# Fitting a nanobody to a leucine-rich helix

An exposed row of leucines is an awkward thing to recognize. Leucine side chains offer no charges or hydrogen bonds, so a binder has to match them by shape while accommodating the polar groups nearby. That is the problem at this site on an HPt domain-containing protein from Bdellovibrionales, where a leucine-rich helix also carries glutamates and lies beside a threonine and a tyrosine.

Our binder is a 123-residue nanobody. A script picks the swaps, and each variant is compared with the baseline, meaning the best design so far. Every structure here is predicted, and every verdict on binding is computed from those structures rather than measured.

Target sequence: MSLDDLLKQLQKEYLEEIPSRIEGIQSHVDAKNMDALKEDFHKMKGTGKTYGIPEITELGEKMESLFLACPAQGLSRVNEALAILSRIHDSRTQGQAYMIHEDSRFMEIQKAS

Starting nanobody: QVQLVESGGGLVQAGGSLRLSCAASGAPFGLLGMTWFRQAPGKEREFVAAVAGPRGRTTYLPSVKGRFTISRDNAKNTVYLQMSSLKPEDTAVYYCGGVLSVEDWLDLGRYYWGQGTQVTVSS

Here is the predicted structure of the unmutated complex.
Amino acid sequence: MSLDDLLKQLQKEYLEEIPSRIEGIQSHVDAKNMDALKEDFHKMKGTGKTYGIPEITELGEKMESLFLACPAQGLSRVNEALAILSRIHDSRTQGQAYMIHEDSRFMEIQKAS
Amino acid sequence: QVQLVESGGGLVQAGGSLRLSCAASGAPFGLLGMTWFRQAPGKEREFVAAVAGPRGRTTYLPSVKGRFTISRDNAKNTVYLQMSSLKPEDTAVYYCGGVLSVEDWLDLGRYYWGQGTQVTVSS
Repeated sequence: MSLDDLLKQLQKEYLEEIPSRIEGIQSHVDAKNMDALKEDFHKMKGTGKTYGIPEITELGEKMESLFLACPAQGLSRVNEALAILSRIHDSRTQGQAYMIHEDSRFMEIQKAS
Repeated sequence: QVQLVESGGGLVQAGGSLRLSCAASGAPFGLLGMTWFRQAPGKEREFVAAVAGPRGRTTYLPSVKGRFTISRDNAKNTVYLQMSSLKPEDTAVYYCGGVLSVEDWLDLGRYYWGQGTQVTVSS
């Protein structure tokens, strides 16, 4: 396996894990576990750009900021964040970047911060 | 401010073993992956082994496969290269390299490099 093949495998694995990440975040929403939710978005911030999906980093950064400022406001926006994350997954599965700055839900998340 | 520090090099007889270490610091979200390259006198820097991603996927230069093992200890931010059945042609300065993202993975000019550790295999 070449370095290029290793790179492609890493990106594929990151993308394939997004649905499980969504389920994990939903579980933390159901438990109202604000610390776990903040950590979830912190990890998205720290990994999205690393694996070539910078829109995940942008979403994670804004959601982490909401939880740091006001956990209740963060919680009120998580369902919108999960919907965006699902769209990112679908777009990247088709080989396309998601235009997150054109998503009205993302615009509302930015305003709330 | 990513810093990589190699250690474990030395002089060893053919057929012997060495373990190289590379400690990483200054990457708050970690590195995408870490690599070993080597450079023999008068030659270009040559890929040896890599470990990357959360599952620790690996790849090797074919001539070292089965003799060298790359491994990683995430708690210590350290990568190892266990070298066995060493041959005189393995003599080189071994460099640890690290990358932050997929954009830089195939561009050695964007790697963070350690200072290198000398491995000398006598016949």

Residues are numbered sequentially along each chain, with no antibody scheme applied.

All three binding loops reach the target in the starting model. In CDR1, F29 rests on target H42 and G46, and L32 on target L10, T50 and Y51. In CDR2, A52 meets target L10, while R55 and R57 form salt bridges with the helix's glutamates. CDR3 runs from target T50 across to target L3.

## CDR3 and the first helix

Does the pair S101T and L106M damage binding to the target?

Result: It doesn't; predicted binding improves. Both CDR3 positions keep their partners, with T101 against target T50 and M106 against target L3 and D4. Elsewhere, binder R55 lets go of target E13 but keeps its salt bridge to target E17. Threonine adds a methyl group and methionine is more flexible than leucine, but the contacts don't show which matters. Both swaps enter the baseline.

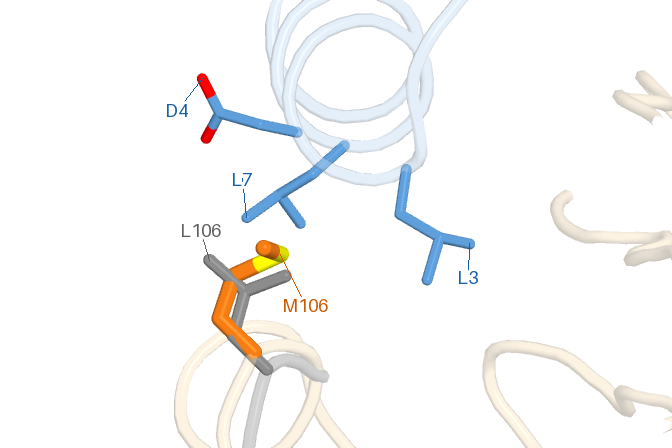
L106M beside target L3, D4 and L7, with the old side chain in gray, the new one in orange and the target's residues in blue. Dashes in these pictures mark polar contacts in a single prediction; some don't hold up in repeat predictions, and the text doesn't count them.

## CDR1 and its neighbors

In which direction do F29Q and R55E shift affinity for the target?

Result: Downward; affinity likely drops. The baseline's F29 ring lies on target H42, K45 and G46, whereas glutamine finds no lasting partner. R55E reverses a charge and loses the salt bridge to target E17, which would be expected to repel it. Binder L32 and A52 also slip off target L10. Either swap could be responsible, and neither is kept.

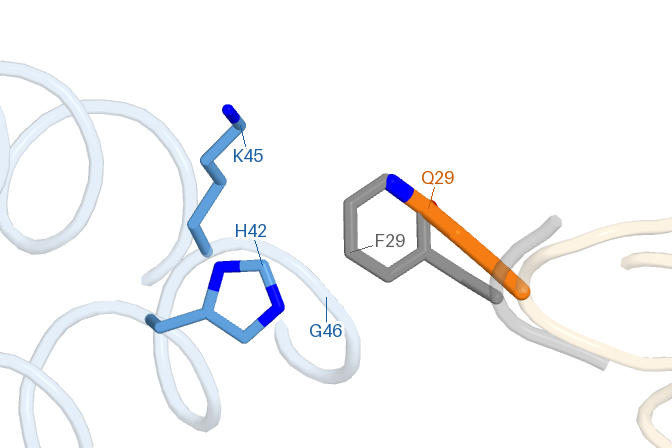
F29Q with target H42, K45 and G46.

Is there any binding benefit from L32F with G109D?

Result: None. The pair is a large predicted liability. L32 spans target L10, T50 and Y51, but the bulkier phenylalanine holds only the leucine, and binder F29 comes away from target H42 and G46. Position 109 in CDR3 has no stable contact before or after, though replacing a glycine could still affect the loop.

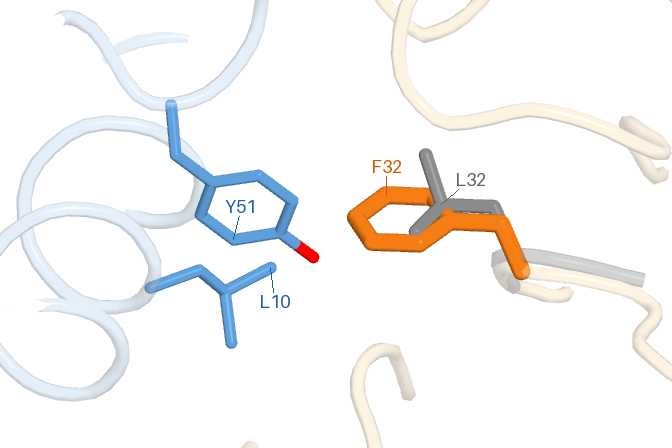
L32F near target L10 and Y51, with the old binder laid onto the new pose.

What happens to binding in the variant with F29L, R55H and T101N?

Result: It likely goes down. Leucine at 29 fails to take over the ring's contacts. H55 makes a hydrogen bond to target E17 in place of the salt bridge, and N101 only grazes target K49 and T50, where threonine sat against T50. Each loop gives something up, so the blame can't be assigned to one swap.

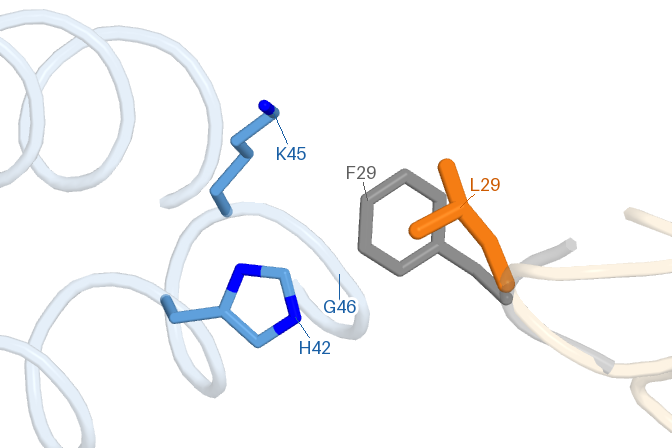
F29L with target H42, K45 and G46.

Is the combination of F29G, G53A and L100S bad news for binding?

Result: Yes, very bad news in the prediction. The model can no longer place the nanobody reliably, leaving no new contacts to read. In the baseline, F29 lies on the target, G53 brushes target L10 and Y51, and L100 brushes target T50. Adding one glycine and removing another could alter the loops' shapes, but that is a guess.

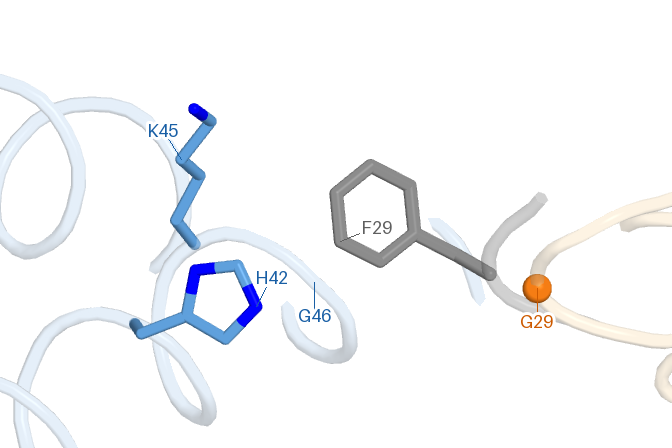
F29G with target H42, K45 and G46.

## Around target L10 and Y51

Say we put A52Q into the binder. Gain, loss, or no real change in binding?

Result: A large predicted loss. The alanine's methyl group in CDR2 sits against target L10, and with glutamine there no dependable binding arrangement emerges. A longer, polar side chain probably has too little room against this oily stretch of helix.

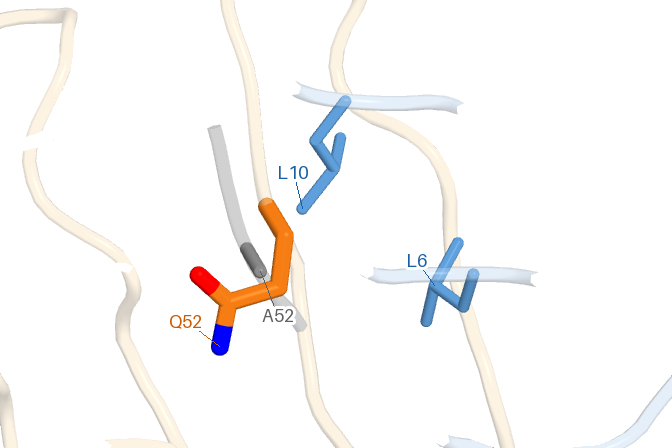
A52Q beside target L6 and L10.

Do P54S and T58R together damage binding?

Result: They do; predicted binding suffers badly. The nanobody's placement again becomes uncertain, although P54 only skims target Y51 in the baseline and T58 only skims target M1. Such light contacts don't explain the loss. Proline may brace CDR2, or another arginine may be hard to accommodate.

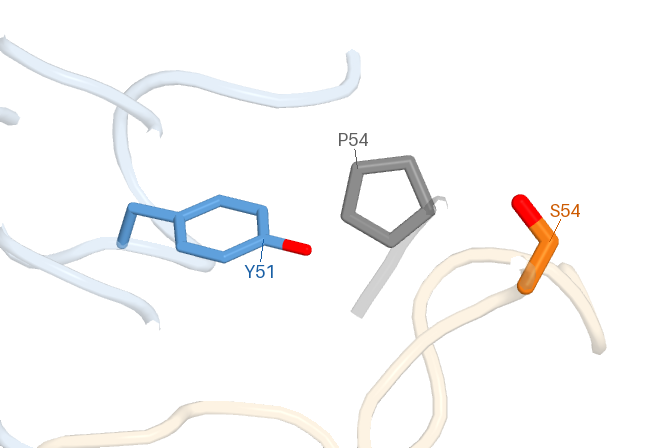
P54S near target Y51, with the variant laid onto the earlier design's pose.

Which way does L32F alone move affinity?

Result: Downward; affinity likely drops a long way. This time the ring keeps leucine's partners, target L10, T50 and Y51, and adds target L7. In CDR2, however, A52 loses target L10 and R57 loses target L6. A52 loses that same contact in both L32F variants, which suggests that the ring takes up space at its neighbors' expense. The swap is harmful even without G109D.

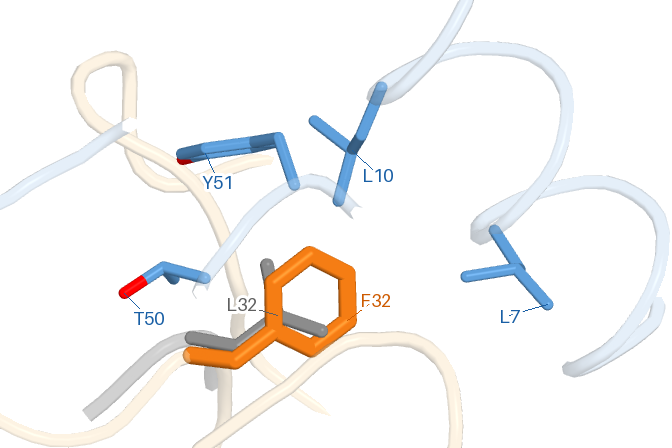
L32F among target L7, L10, T50 and Y51.

## CDR3, from target T50 to the leucines

Does binding gain anything from L100N, W105L and M106L?

Result: Yes, there is a predicted benefit. L105 keeps tryptophan's contacts with target L6 and L7, while giving up both the packing and the backbone hydrogen bond at target L3. The restored L106 covers target L3, D4 and now L7, and N100 stays at the fringe of target T50. Binder V102 gains target L10 as A52 eases off it, and F29 leaves target H42 and G46.

Leucines may mesh with this helix more neatly than a broad tryptophan does, though no swap is isolated here. All three go into the baseline.

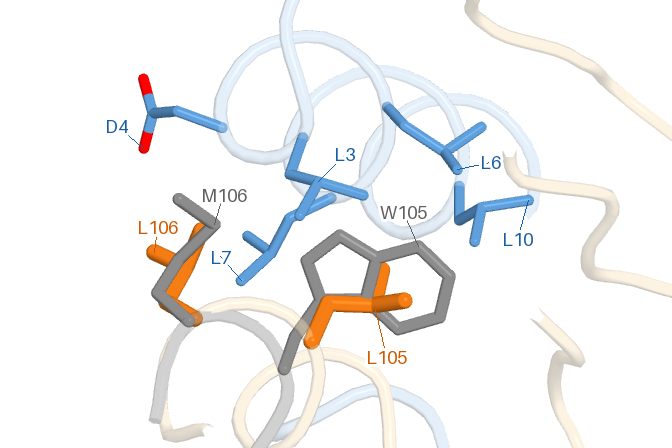
W105L and M106L along target L3, D4, L6, L7 and L10.

What becomes of binding in the L105V variant?

Result: It likely falls sharply. Valine touches target L3 and L7 but misses target L6, and binder R57 loses target Q9. New hydrogen bonds from binder T101 to the backbone of target K49 and T50 don't compensate. Valine is shorter and branches closer to the backbone, so it probably cannot fill the space between target L6 and L7.

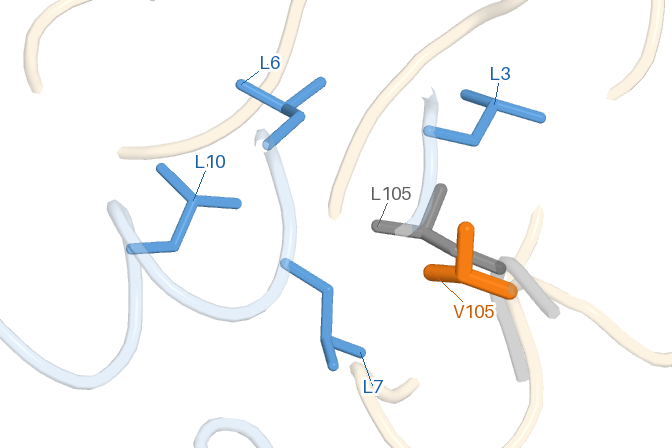
L105V with target L3, L6, L7 and L10.

May we ask whether E103G is bad news for the binder?

Result: Yes, it is very bad news for predicted binding. E103 has only glancing contact with target L7 and G52, and glycine has none that persists. That difference hardly accounts for the outcome. One possibility is that glycine loosens the part of CDR3 that positions V102 and L105.

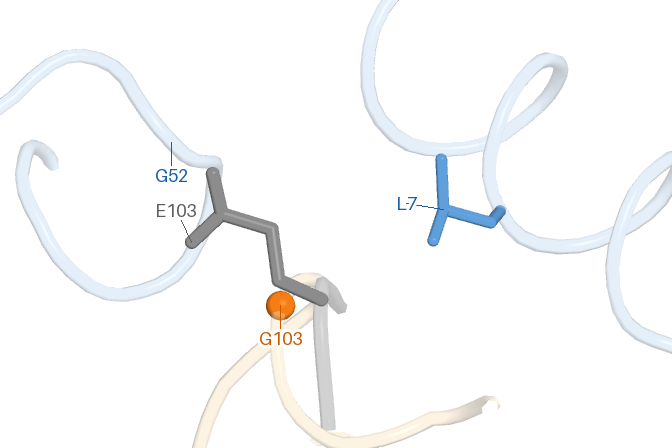
E103G near target L7 and G52.

Suppose we make T101S, restoring the original serine. Gain, loss, or no real change?

Result: A predicted loss. Both residues sit against target T50, so the partner is the same. Threonine's extra methyl may improve the fit or restrain the loop. Because this swap stands alone, it supports threonine at 101 and suggests that S101T contributed to the first variant's gain.

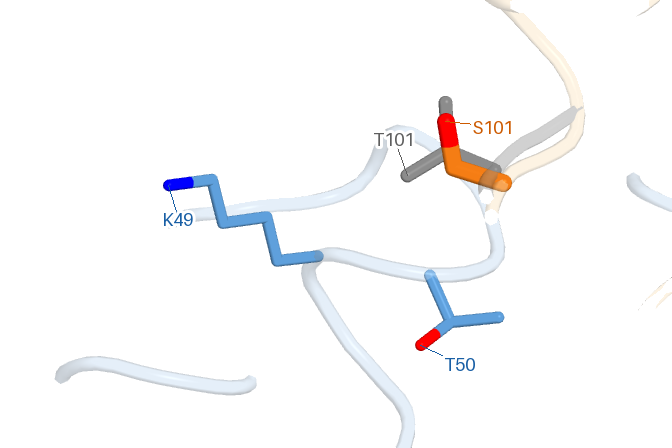
T101S beside target K49 and T50.

Does combining N100F, T101S and L105F harm binding?

Result: It does; modelled binding suffers. F100 stays at the edge of target T50 despite its size, and S101 still lies against that residue. F105 meets target L3 and L7 but misses target L6, while binder L106 loses target D4. Since T101S is unfavorable alone, the cost of either ring remains unclear.

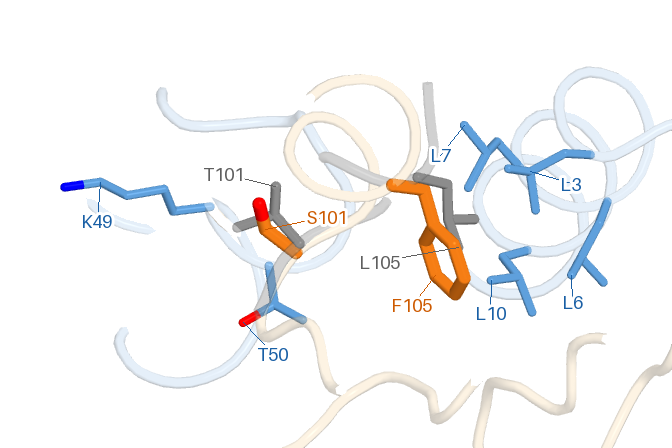
L105F and T101S with target L3, L6, L7, L10, K49 and T50.

In which direction does V102H push affinity?

Result: Downward; a steep drop is expected. Valine nestles among target L7, L10, Q11 and Y51, and its backbone forms a hydrogen bond with that of target T50. Histidine keeps the bond but trades target L10 and Q11 for G52. Binder L105 also loses target L6, and L106 loses target D4. The larger, more polar ring seems to fit this mostly hydrophobic spot poorly and to unsettle the rest of the loop.

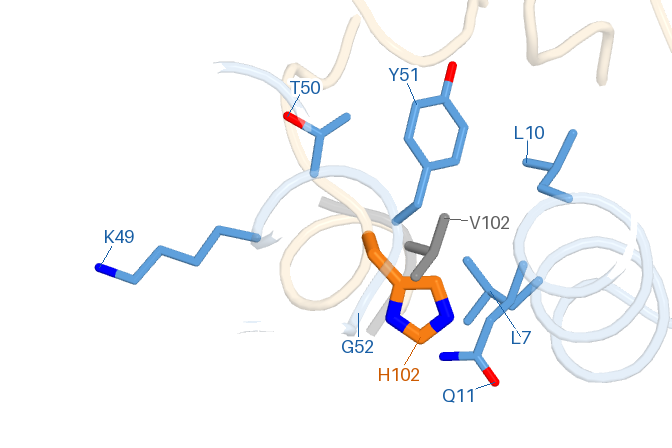
V102H among target L7, L10, Q11, K49, T50, Y51 and G52.

## The CDR1 and CDR2 side of the interface

Any binding benefit from F29G by itself?

Result: Yes, a predicted benefit. In this baseline F29 no longer has a lasting hold on the target, and glycine has none either, so contacts don't explain the gain. Removing an idle ring may let CDR1 settle more comfortably. The earlier variant containing F29G had two other swaps and a baseline in which the ring was engaged, and either difference could account for the contrast. G29 joins the baseline.

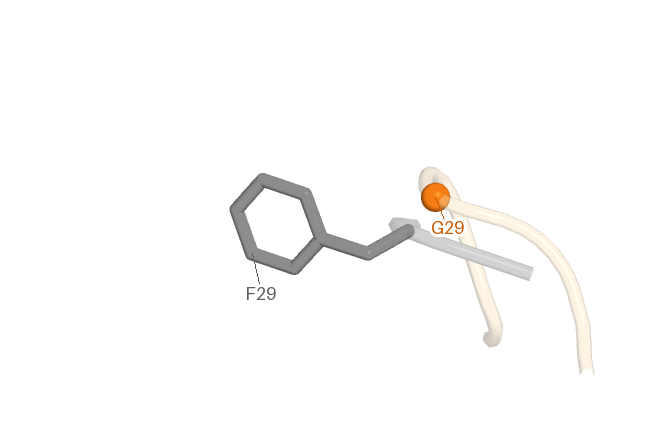
F29G, with no target residue close enough to be drawn.

What happens to binding with R57Y and L106M?

Result: It likely goes down. R57 lies along target Q9, L10 and E13 and pairs its charge with that glutamate. Tyrosine forms hydrogen bonds to target Q9 and E13 but gives up the salt bridge and target L10, while M106 loses target L7. Binder R55 picks up a salt bridge to target E13, yet that isn't enough. Thinner coverage of the leucines is a plausible cause, and both swaps contribute to it.

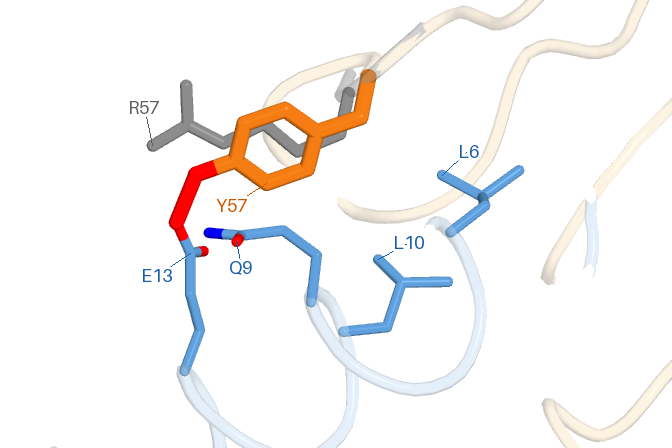
R57Y along target L6, Q9, L10 and E13.

Are L32P and L105F bad news for binding?

Result: Yes, and the predicted loss is large. Proline at 32 keeps target T50 but loses target Y51, and it also constrains the CDR1 backbone. F105 now touches target L3 and L6 while missing target L7. In neither of its variants does this ring span target L6 and L7 as leucine does, though its effect can't be separated from the proline's.

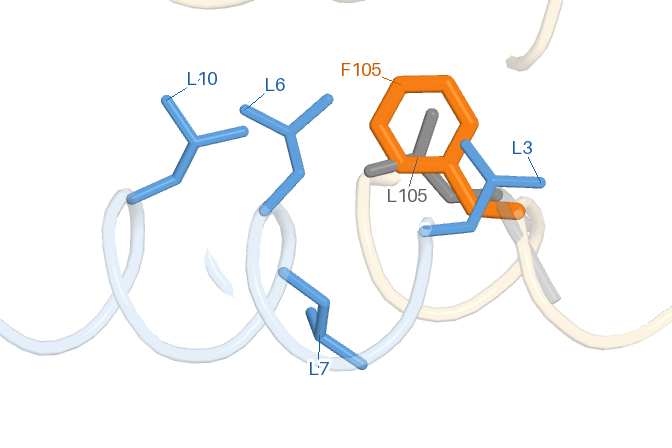
L105F with target L3, L6, L7 and L10.

Say we build in R55K, T59L and L105I. Gain, loss, or no real change?

Result: Loss, according to the prediction. Lysine keeps the positive charge at 55 but loses the salt bridge to target E17 and merely brushes target E13. L59 lies on target M1, S2 and L3, without threonine's hydrogen bond to the backbone of target M1. I105 touches target L3 and L7, and neither it nor L59 retains target L6. Even swaps that look conservative can change a residue's partners.

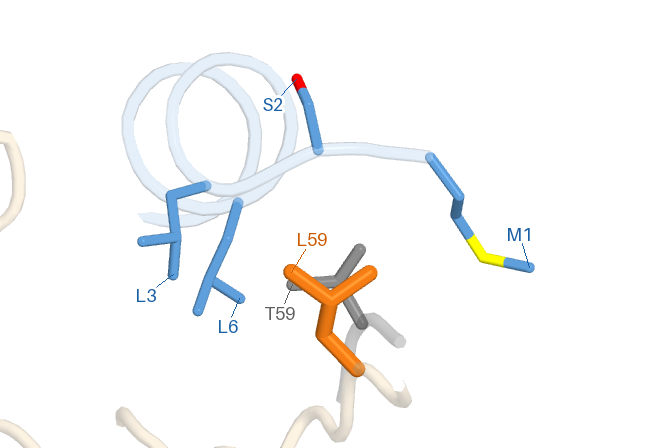
T59L beside target M1, S2, L3 and L6.

Does A52W damage binding to the target?

Result: It does; computed binding suffers greatly. Tryptophan presses on target L6 and L10, which alanine only grazes in this baseline, but the whole nanobody shifts. Framework residue F47 loses target L3, and binder R57 no longer lies against target L10 and E13. Together with A52Q, this suggests that position 52 has little room for a large side chain, whether polar or aromatic.

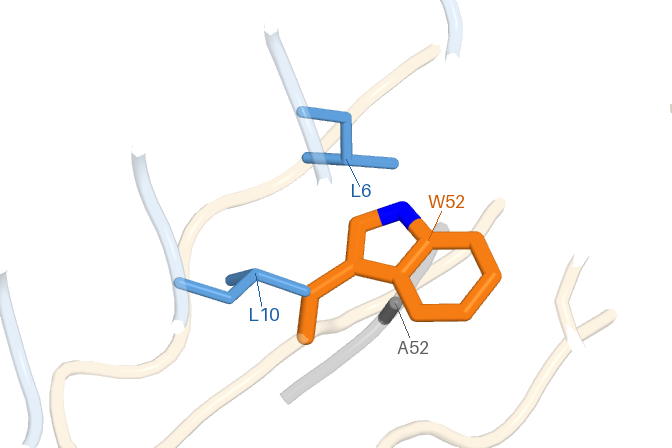
A52W against target L6 and L10.

## The whole interface

The best design overall is the baseline reached with F29G alone. It differs from the start by F29G, L100N, S101T and W105L, with position 106 back at its original leucine. Its predicted binding is far better than the starting nanobody's, and its interface is modelled with confidence.

Final nanobody: QVQLVESGGGLVQAGGSLRLSCAASGAPGGLLGMTWFRQAPGKEREFVAAVAGPRGRTTYLPSVKGRFTISRDNAKNTVYLQMSSLKPEDTAVYYCGGVNTVEDLLDLGRYYWGQGTQVTVSS

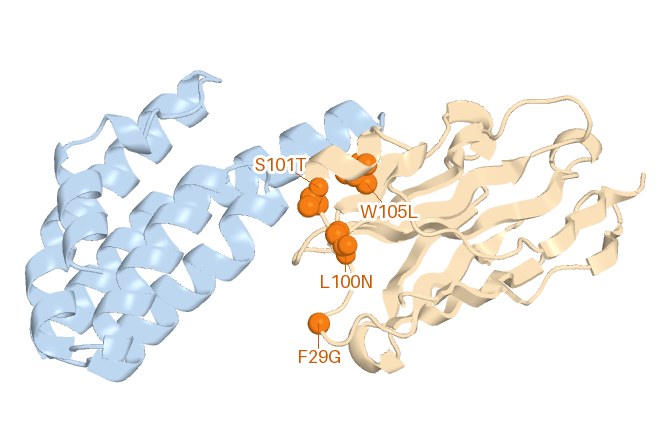
The final complex, with the target in pale blue, the binder in pale orange and the side chains that differ from the start as orange spheres.

For this target, the predictions favor medium-sized aliphatic side chains at the center of the interface. Binder V102 fits among target L7, L10 and Y51, L105 spans target L6 and L7, and L106 covers target L3, D4 and L7, with F47 also on target L3. Beside them, the binder does best with leucine at 32, against target T50 and Y51, and with threonine rather than serine at 101.

At the polar edges, the favored design has arginines at 55 and 57 to pair with target E17 and E13, and threonine at 59 to bond to the backbone of target M1. These residues are only ever changed alongside others, so their individual worth is less certain. The predictions also favor a small residue at 52, glutamate over glycine at 103, and glycine at 29 once the ring there has lost its contacts.

The swaps to avoid, on these predictions, are those that add bulk at 32 or 52, put a polar ring at 102, or shorten 105 to valine. Several of them make new contacts locally while dislodging their neighbors, so a side chain is best judged by how well the whole interface fits around it.